# Editing a minibinder against a gene transfer agent family protein

The target, a gene transfer agent family protein from Methylobacteriaceae: MSRTAHVAFFGDHDHTFDLAKPELIRELENLTGVGIGALVGRVIETRTFFHADLEAVLRLGLIGGGVHPKPAAHLVETYLPLMPLAEVQTIAIGTLAALWFGVKPTPEHIVNEETEQ

The starting binder, 70 residues long: SLVEYYAQQFSPEVKKKIQELGKAKDKKEADKLYDEILELILKTAPKRKIVSQISMVGIIYNMAESRLSQ

Here is the predicted structure of the unmutated complex.
Amino acid sequence: MSRTAHVAFFGDHDHTFDLAKPELIRELENLTGVGIGALVGRVIETRTFFHADLEAVLRLGLIGGGVHPKPAAHLVETYLPLMPLAEVQTIAIGTLAALWFGVKPTPEHIVNEETEQ
Amino acid sequence: SLVEYYAQQFSPEVKKKIQELGKAKDKKEADKLYDEILELILKTAPKRKIVSQISMVGIIYNMAESRLSQ
């Protein structure tokens, strides 16, 4: 698991969101019109984000997590309209915070429990 | 704050320990709280939420470590 990979329930199961690839950060900055530092600020700190910011973070996060671009777009198109905005924002915050701070690796005994089957 | 925002999404028992983690005064306290939180999540959280909740706590721990290293 990447040190910047955030796992969140989205739609019908857990998905991995990871924005660490420079090409994804660049695309996110192009789509939102601001640098990554400012985007983190407006989504997490000031709550001055556009809905399109949340959409871009989730979709590009899914792509970085290993989902192909068309399925990632389909997931977001399907589930974003079905969710309270607060839930969408929570996933976006987690994705950006994982990028900014990293995620502590899951302890090995828990990983072994998940893989025992 | 971000810690308070995340804490609201957990059960009351876990929420309390997440708030304590956000205020941890040194790495030993943060490490102890992290282990306690994971133990509670494994015992009390719905199975489908365990992995995502551990991911979220992992972020909160790193936020605490970043604060302590300043």
């Amino acid at each position: 698991m990447s040190r910047t990979a955030h796992v969140a329930f989205f739609g019908d199961h857990d998905h991995t969101f990871d924005l660490a690839k420079p090409e994804l950060i660049r695309e996110l900055e192009n789509l939102t019109g601001v640098g990554i530092g400012a985007l983190v600020g407006r989504v997490i700190e000031t709550r001055t984000f556009f809905h399109a910011d949340l959409e871009a973070v989730l979709r590009l996060g899914l792509i970085g997590g290993g989902v192909h671009p068309k399925p990632a777009a389909h997931l977001v198109e399907t589930y974003l309209p079905l969710m309270p905005l607060a839930e969408v924002q929570t996933i976006a915050i987690g994705t950006l915070a994982a990028l900014w701070f990293g995620v502590k690796p899951t302890p090995e005994h828990i990983v072994n429990e998940e893989t025992e089957q | 704050s971000l810690v308070e925002y995340y804490a609201q999404q957990f059960s009351p028992e876990v929420k309390k320990k997440i708030q304590e983690l956000g205020k941890a005064k040194d790495k030993k306290e943060a490490d102890k709280l992290y282990d306690e939180i994971l133990e509670l999540i494994l015992k009390t959280a719905p199975k489908r939420k365990i992995v995502s909740q551990i991911s979220m706590v992992g972020i909160i721990y790193n936020m605490a470590e970043s604060r302590l290293s300043q």

None of these binders was made or tested; all structures, rankings and effects on binding are predictions.

The site combined a helical face (target Thr90 to Phe101), the following loop and helix (Gly102 to Glu114), and a strand around His6 and Val7. The binder's helix 1 lay against the helical face, helix 3 covered target Pro107 and Ile110, and helix 4 touched the strand, face and loop. Each mutant was built from the best design so far and ranked against it, and only edits that raised the ranking were carried forward.

## The contact faces of helices 3 and 4

The first mutant combined phenylalanine in place of Leu42, glutamate in place of Ser52, alanine in place of Gly58 and phenylalanine in place of Met63. It ranked far lower, with no reliable placement on the target. Leu42 had rested on target Ile110 and Met63 on target Phe101, while Ser52 and Gly58 bordered the strand and loop. Every replacement was larger, suggesting crowding, but no single edit could be blamed.

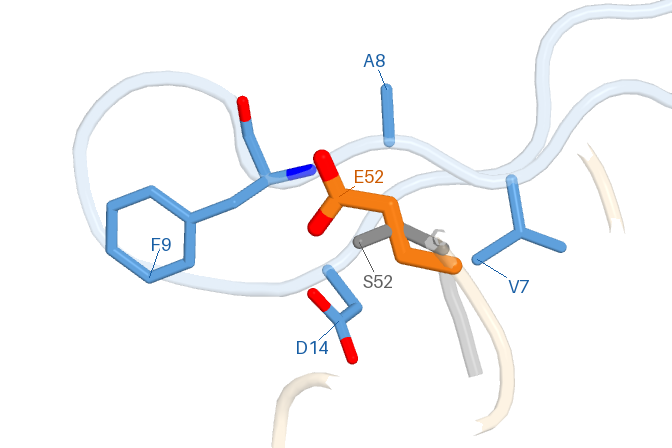
Glutamate in place of Ser52 near target Val7, Ala8 and Phe9, with the old side chain gray, the new one orange and target residues blue. Throughout, dashed lines are the polar contacts of just the one model drawn; the discussion ignores those that don't recur across predictions.

Phenylalanine in place of Ile59, together with histidine in place of Asn62, also ranked far lower. On helix 4, Ile59 had nestled among target His6, Gly94, Ala97, Ala98 and Val103, while Asn62 hydrogen-bonded to the backbone of target Phe101 and Gly102. Rigid rings may have fitted poorly at either position, though the modelled complex was too uncertain to tell.

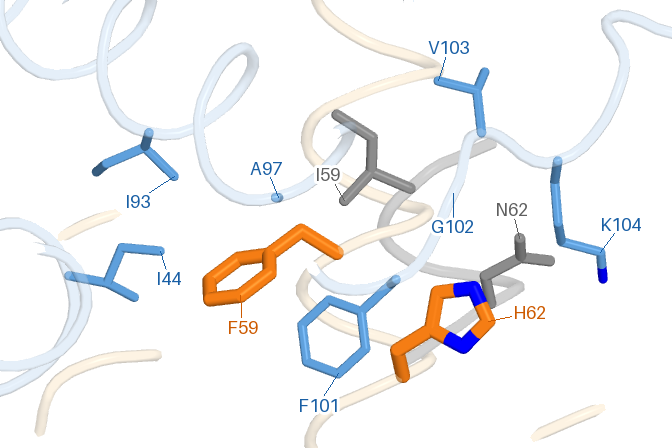
Phenylalanine in place of Ile59 and histidine in place of Asn62, with target Ala97, Phe101 and Gly102.

With lysine in place of Tyr34 on helix 3, the design fell far down the ranking. The tyrosine had lain against target Lys104 and Pro107, and without it no dependable complex emerged. Lysine probably removed a useful flat surface while bringing positive charge toward target Lys104.

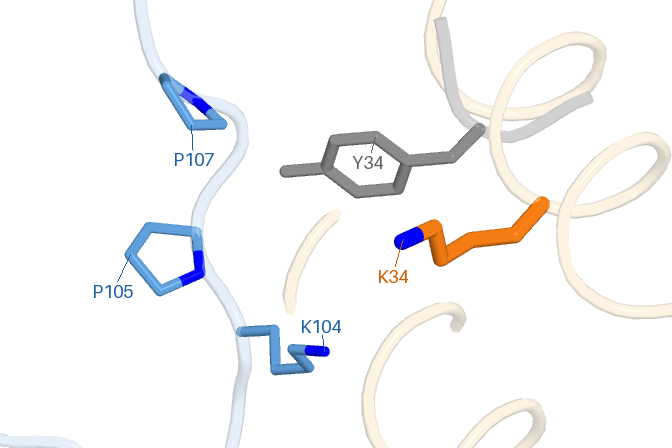
Lysine in place of Tyr34, beside target Lys104, Pro105 and Pro107.

Tyrosine in place of Gly58 ranked much lower too, and left the binder's position uncertain. This helix 4 glycine had formed a backbone-to-backbone hydrogen bond with target Lys104. Such a close approach likely left little room for a side chain.

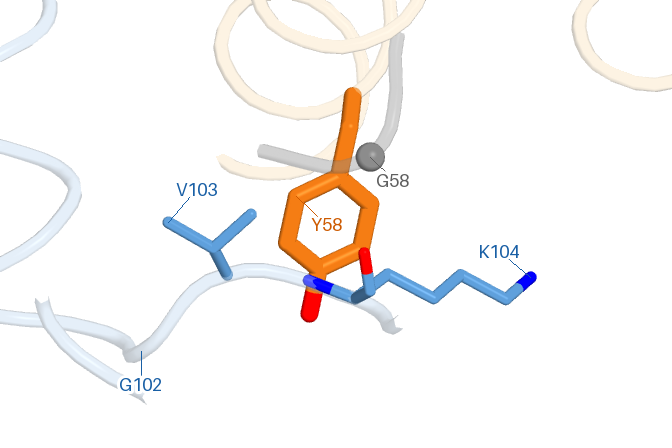
Tyrosine in place of Gly58, with target Gly102, Val103 and Lys104.

## Helix 4 along the target strand

A mutant pairing tryptophan in place of Ser52 with leucine in place of Ser55 ranked far lower and could not be placed with confidence. Ser52 had only grazed the strand, whereas Ser55 hydrogen-bonded to target His6 and the Val7 backbone. Leucine's side chain cannot make such bonds, and tryptophan may have crowded the strand, but the pairing left the cause unresolved.

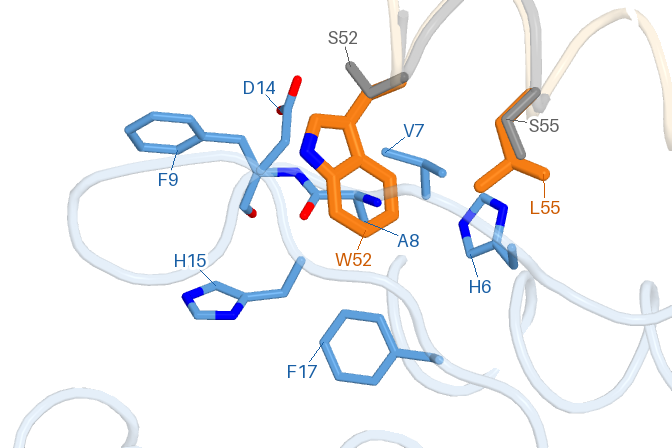
Leucine in place of Ser55 and tryptophan in place of Ser52, laid onto the earlier design's pose near target His6, Val7 and Phe9.

Lysine in place of Val51 ranked higher and was carried forward. Valine had touched target Val7; the longer lysine reached target Asp14 and Glu114, and binder Arg48 settled against target Phe9. The acidic surroundings plausibly suited lysine better than a branched hydrophobic residue, although no salt bridge appeared. Lysine also favors a helix more than valine does.

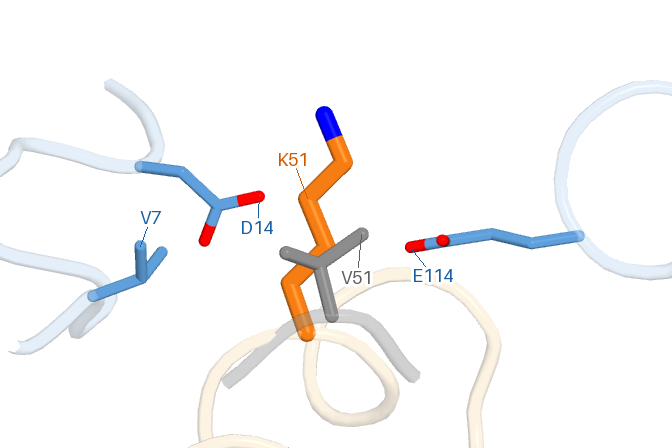
Lysine in place of Val51, among target Val7, Asp14 and Glu114.

## The target's helical face and adjoining loop

Tyrosine in place of Ile59 ranked far below the best design so far, yielding no trustworthy complex. This edit isolated position 59. The hollow around target Gly94, Ala97 and Ala98 apparently accommodated a compact aliphatic side chain better than a large ring with a polar tip.

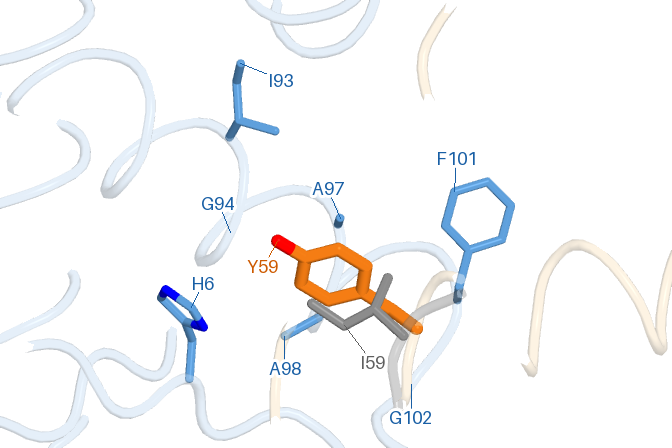
Tyrosine in place of Ile59, with target His6, Gly94, Ala97 and Ala98.

On helix 1, aspartate in place of Tyr5 ranked lower. Tyrosine had hydrogen-bonded to target Thr90 and leaned on Ile93, whereas aspartate merely brushed target Arg47. Binder Tyr6 also lost its hydrogen bond to the target Gly94 backbone. A short, charged side chain may have been a poor match for this partly hydrophobic face.

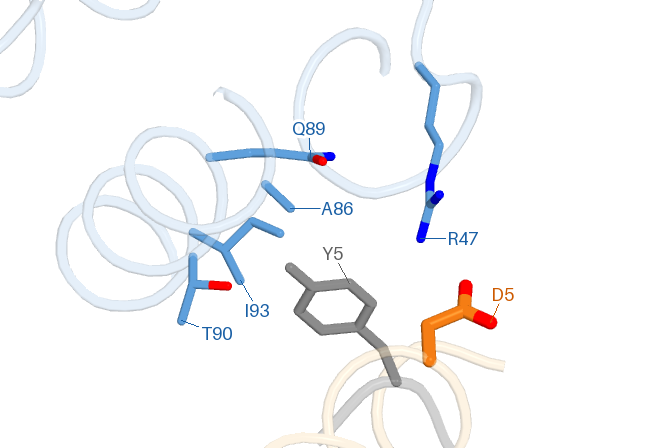
Aspartate in place of Tyr5, near target Arg47, Thr90 and Ile93.

The next mutant carried isoleucine in place of Leu2, proline in place of Leu42, leucine in place of Ile54 and lysine in place of Ile59. It ranked far lower, with no credible bound arrangement. Leu2 and Ile54 had made only glancing contact. Proline could have distorted helix 3 over target Ile110, and lysine could have buried a charge near target Ala97, but their effects were not separated.

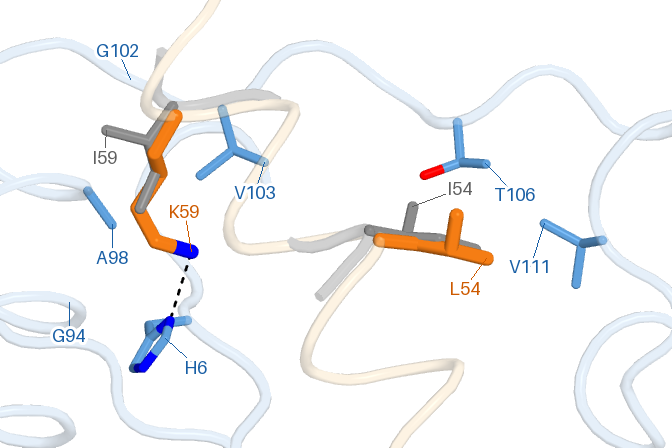
Lysine in place of Ile59 and leucine in place of Ile54, with target His6, Ala98, Val103 and Thr106.

Arginine in place of Tyr34 lowered the ranking. It kept contact with target Pro107 but not Lys104. Binder Asp35 gained a hydrogen bond to target His109, while binder Leu42 and Asn62 lost their packing against target Ile110 and Phe101, respectively. Both positive replacements had now fared worse than tyrosine, suggesting that this loop preferred a neutral aromatic partner.

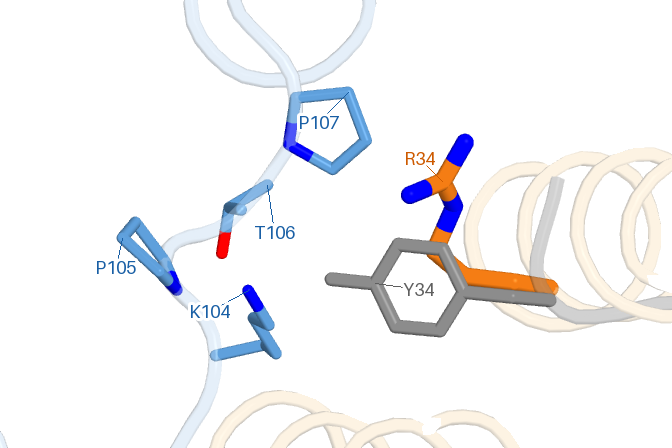
Arginine in place of Tyr34, alongside target Lys104 through Pro107.

## The start of helix 4 and the target's chain ends

Arginine in place of Ser55 left the ranking about the same. It traded serine's hydrogen bonds to target His6 and Val7 for bonds to the backbone of target Ser2 and Ala5, while binder Arg48 lost contact with target Phe9. The gains may simply have offset the losses, and serine stayed.

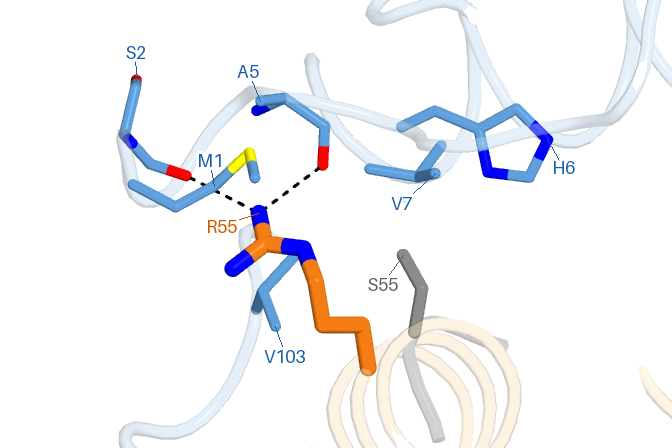
Arginine in place of Ser55, with target Ser2, Ala5, His6 and Val7.

The ranking also held steady with glutamine in place of Lys47. Lysine had touched the target's terminal Gln117, and glutamine found no lasting partner, so that peripheral contact probably contributed little.

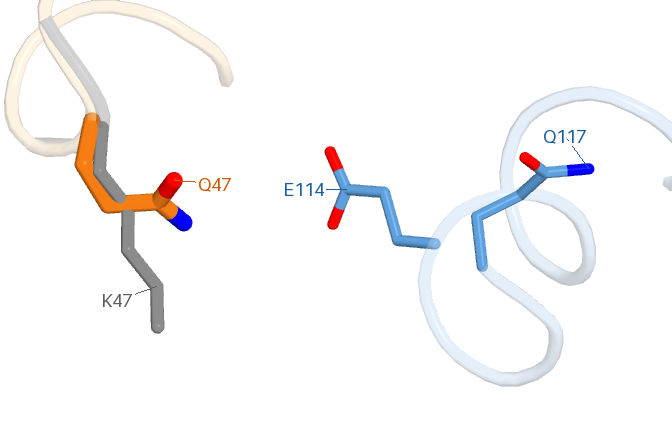
Glutamine in place of Lys47, near target Glu114 and Gln117.

Arginine in place of Lys51 ranked about level with the best design so far. It formed salt bridges with target Asp14 and Glu114, which lysine had only touched, and also reached target Val7. Exposed charges give up favorable interactions with water when they pair, which may explain the lack of benefit.

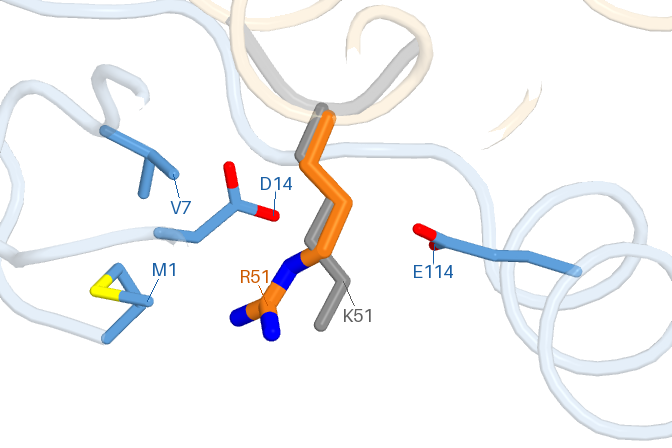
Arginine in place of Lys51, among target Val7, Asp14 and Glu114.

Arginine in place of Ile50 ranked higher and was retained. Isoleucine had skimmed target Gln117, and arginine only skimmed target Glu114, while binder Glu39 came near the like-charged target Glu113. These contacts did not explain the gain, though longer-range attraction to the acidic patch was one possibility.

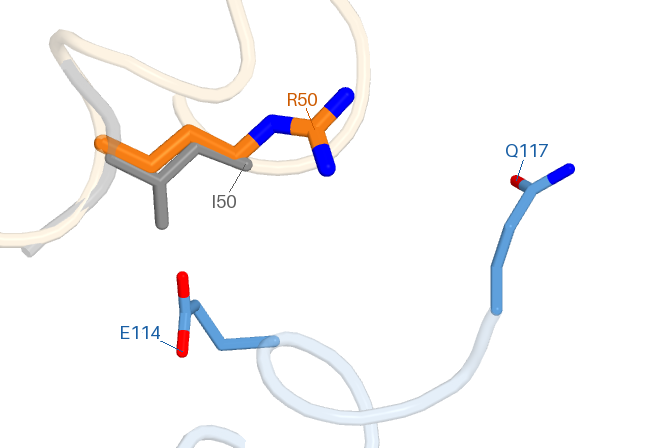
Arginine in place of Ile50, beside target Glu114 and Gln117.

## The rim of the site: helices 1 and 4

Another mutant brought together phenylalanine in place of Tyr6, lysine in place of Arg48, leucine in place of Ser66 and isoleucine in place of Leu68. It ranked higher, and all four edits were kept. Phe6 gave up tyrosine's hydrogen bond but lay against target Gly94 and Ala97 as well as Ile93. Leu66 reached target Phe101, where serine had lacked a stable partner. Lys48 preserved the contact with target Phe9, and position 68 remained unengaged. Binder Glu39 also moved off target Glu113 and lost a hydrogen bond to His109. Broader hydrophobic packing was a plausible cause, but no edit could be credited alone.

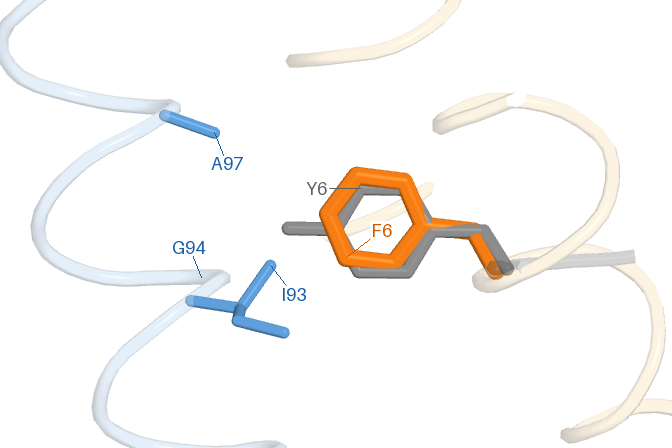
Phenylalanine in place of Tyr6, with target Ile93, Gly94 and Ala97.

Glutamine in place of Tyr5 made little difference to the ranking. Tyrosine's contacts with target Arg47, Thr90 and Ile93 gave way to a hydrogen bond with the target Ile44 backbone. The ring thus seemed dispensable, and aspartate's earlier drop more likely reflected its charge or short reach.

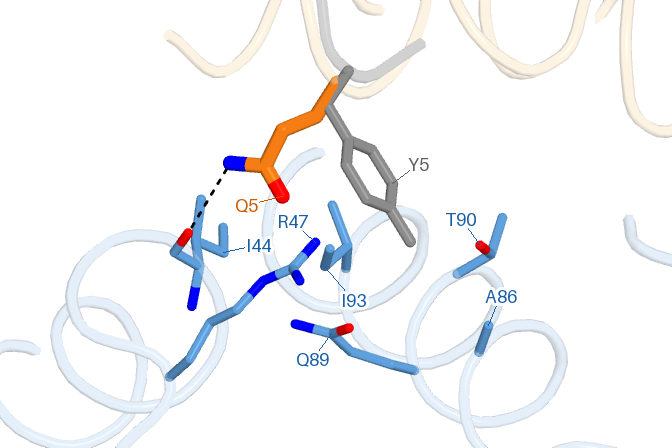
Glutamine in place of Tyr5, near target Ile44, Arg47, Thr90 and Ile93.

With alanine in place of Lys51, the design ranked much as before. Lysine had rested against target Val7, Asp14 and Glu114, which alanine scarcely reached. Positive charge was evidently unnecessary here, at least with binder Arg50 present. The earlier gain may have come partly from removing valine, since lysine, arginine and alanine all suit a helix better.

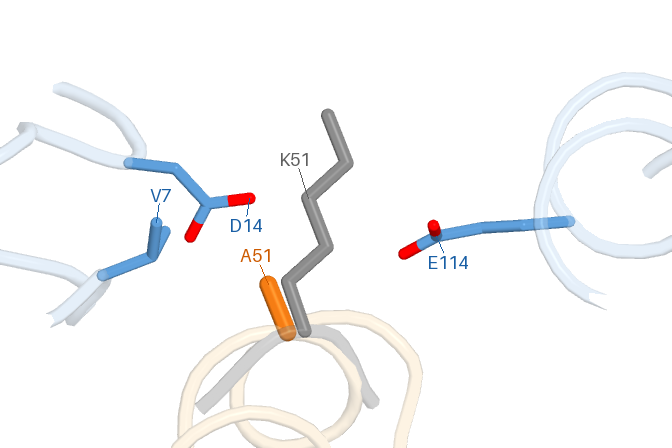
Alanine in place of Lys51, with target Val7, Asp14 and Glu114.

Leucine in place of Gln9, combined with arginine in place of Tyr61, ranked higher and became the best design so far. Position 9 hardly met target Thr90 before or after. Arg61, like tyrosine, lay against target Lys104, despite their like charges. Elsewhere, binder Tyr34 gained hydrogen bonds to the backbone of target Lys104 and Pro105, while helix 1 lost some packing. A closer fit to the loop may have helped, but neither edit's own contacts explained the rise.

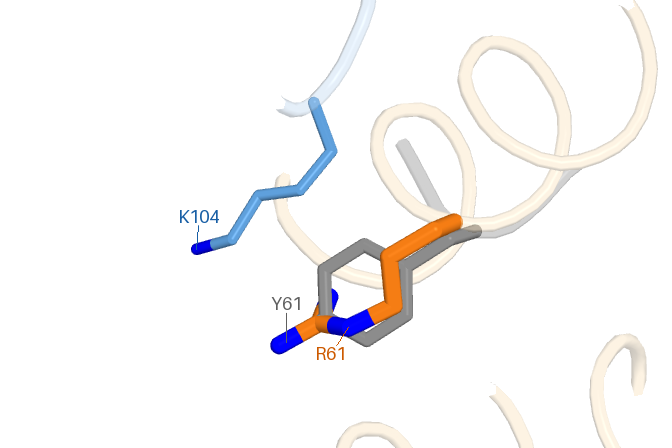
Arginine in place of Tyr61, next to target Lys104.

Tyrosine in place of Ser55 ranked about the same and was not adopted. Its ring lay against target Ala5, His6 and Val7 without serine's hydrogen bonds. Binder Lys47 gained a salt bridge to target Glu114, while binder Tyr34 lost its bond to target Lys104. Since position 55 accepted both arginine and tyrosine, the tryptophan at 52 became the likelier, though unproven, cause of the earlier paired mutant's fall.

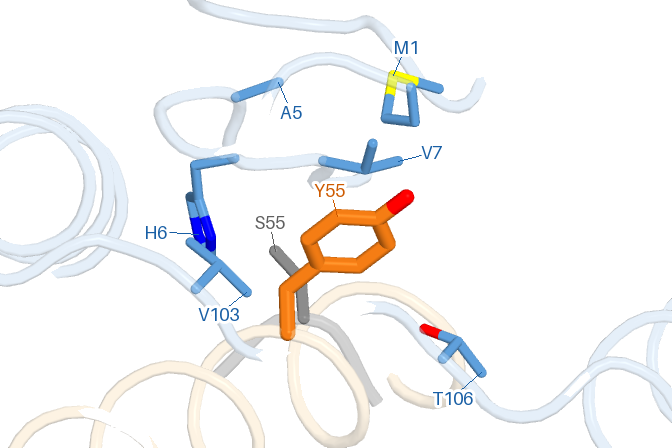
Tyrosine in place of Ser55, with target Ala5, His6 and Val7.

## The whole interface

The best design overall: SLVEYFAQLFSPEVKKKIQELGKAKDKKEADKLYDEILELILKTAPKKKRKSQISMVGIIRNMAELRISQ

It ranked far higher than the start and had a confidently predicted interface. The edits it retained gave it Phe6, Leu9, Lys48, Arg50, Lys51, Arg61, Leu66 and Ile68.

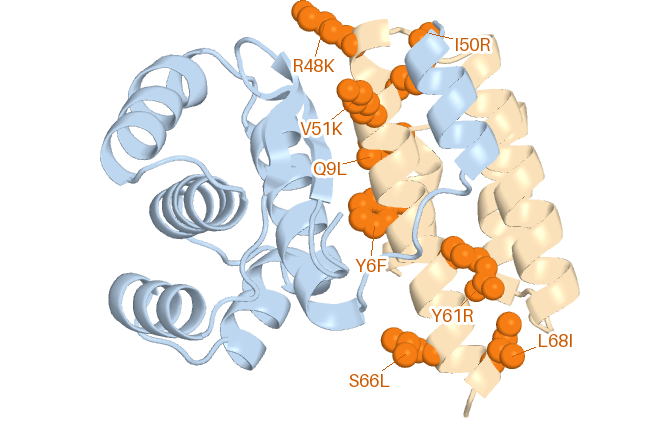
The final complex, with the target pale blue, the binder pale orange and side chains that differ from the start as orange spheres.

The predictions favored preserving the binder's central contacts: glycine at 58 against the backbone of target Lys104, isoleucine at 59 over target Gly94, Ala97 and Ala98, and tyrosine at 34 against target Lys104 and Pro107. Binder Leu42, Ser52, Asn62 and Met63 also stayed in the interface, though they were only ever edited in combinations.

Around that center, the favored designs placed hydrophobic side chains at binder positions 6 and 66, facing target Ile93 and Phe101. They had arginine at 50, near target Glu114, and a helix-friendly residue at 51, while Leu9 and Arg61 were supported only as a pair. Positions 47 and 55 allowed some variety, and extra salt bridges did not by themselves ensure a higher rank. The predictions argued against a bulky residue at 58, an aromatic or probably a charged one at 59, positive charge at 34 and aspartate at 5.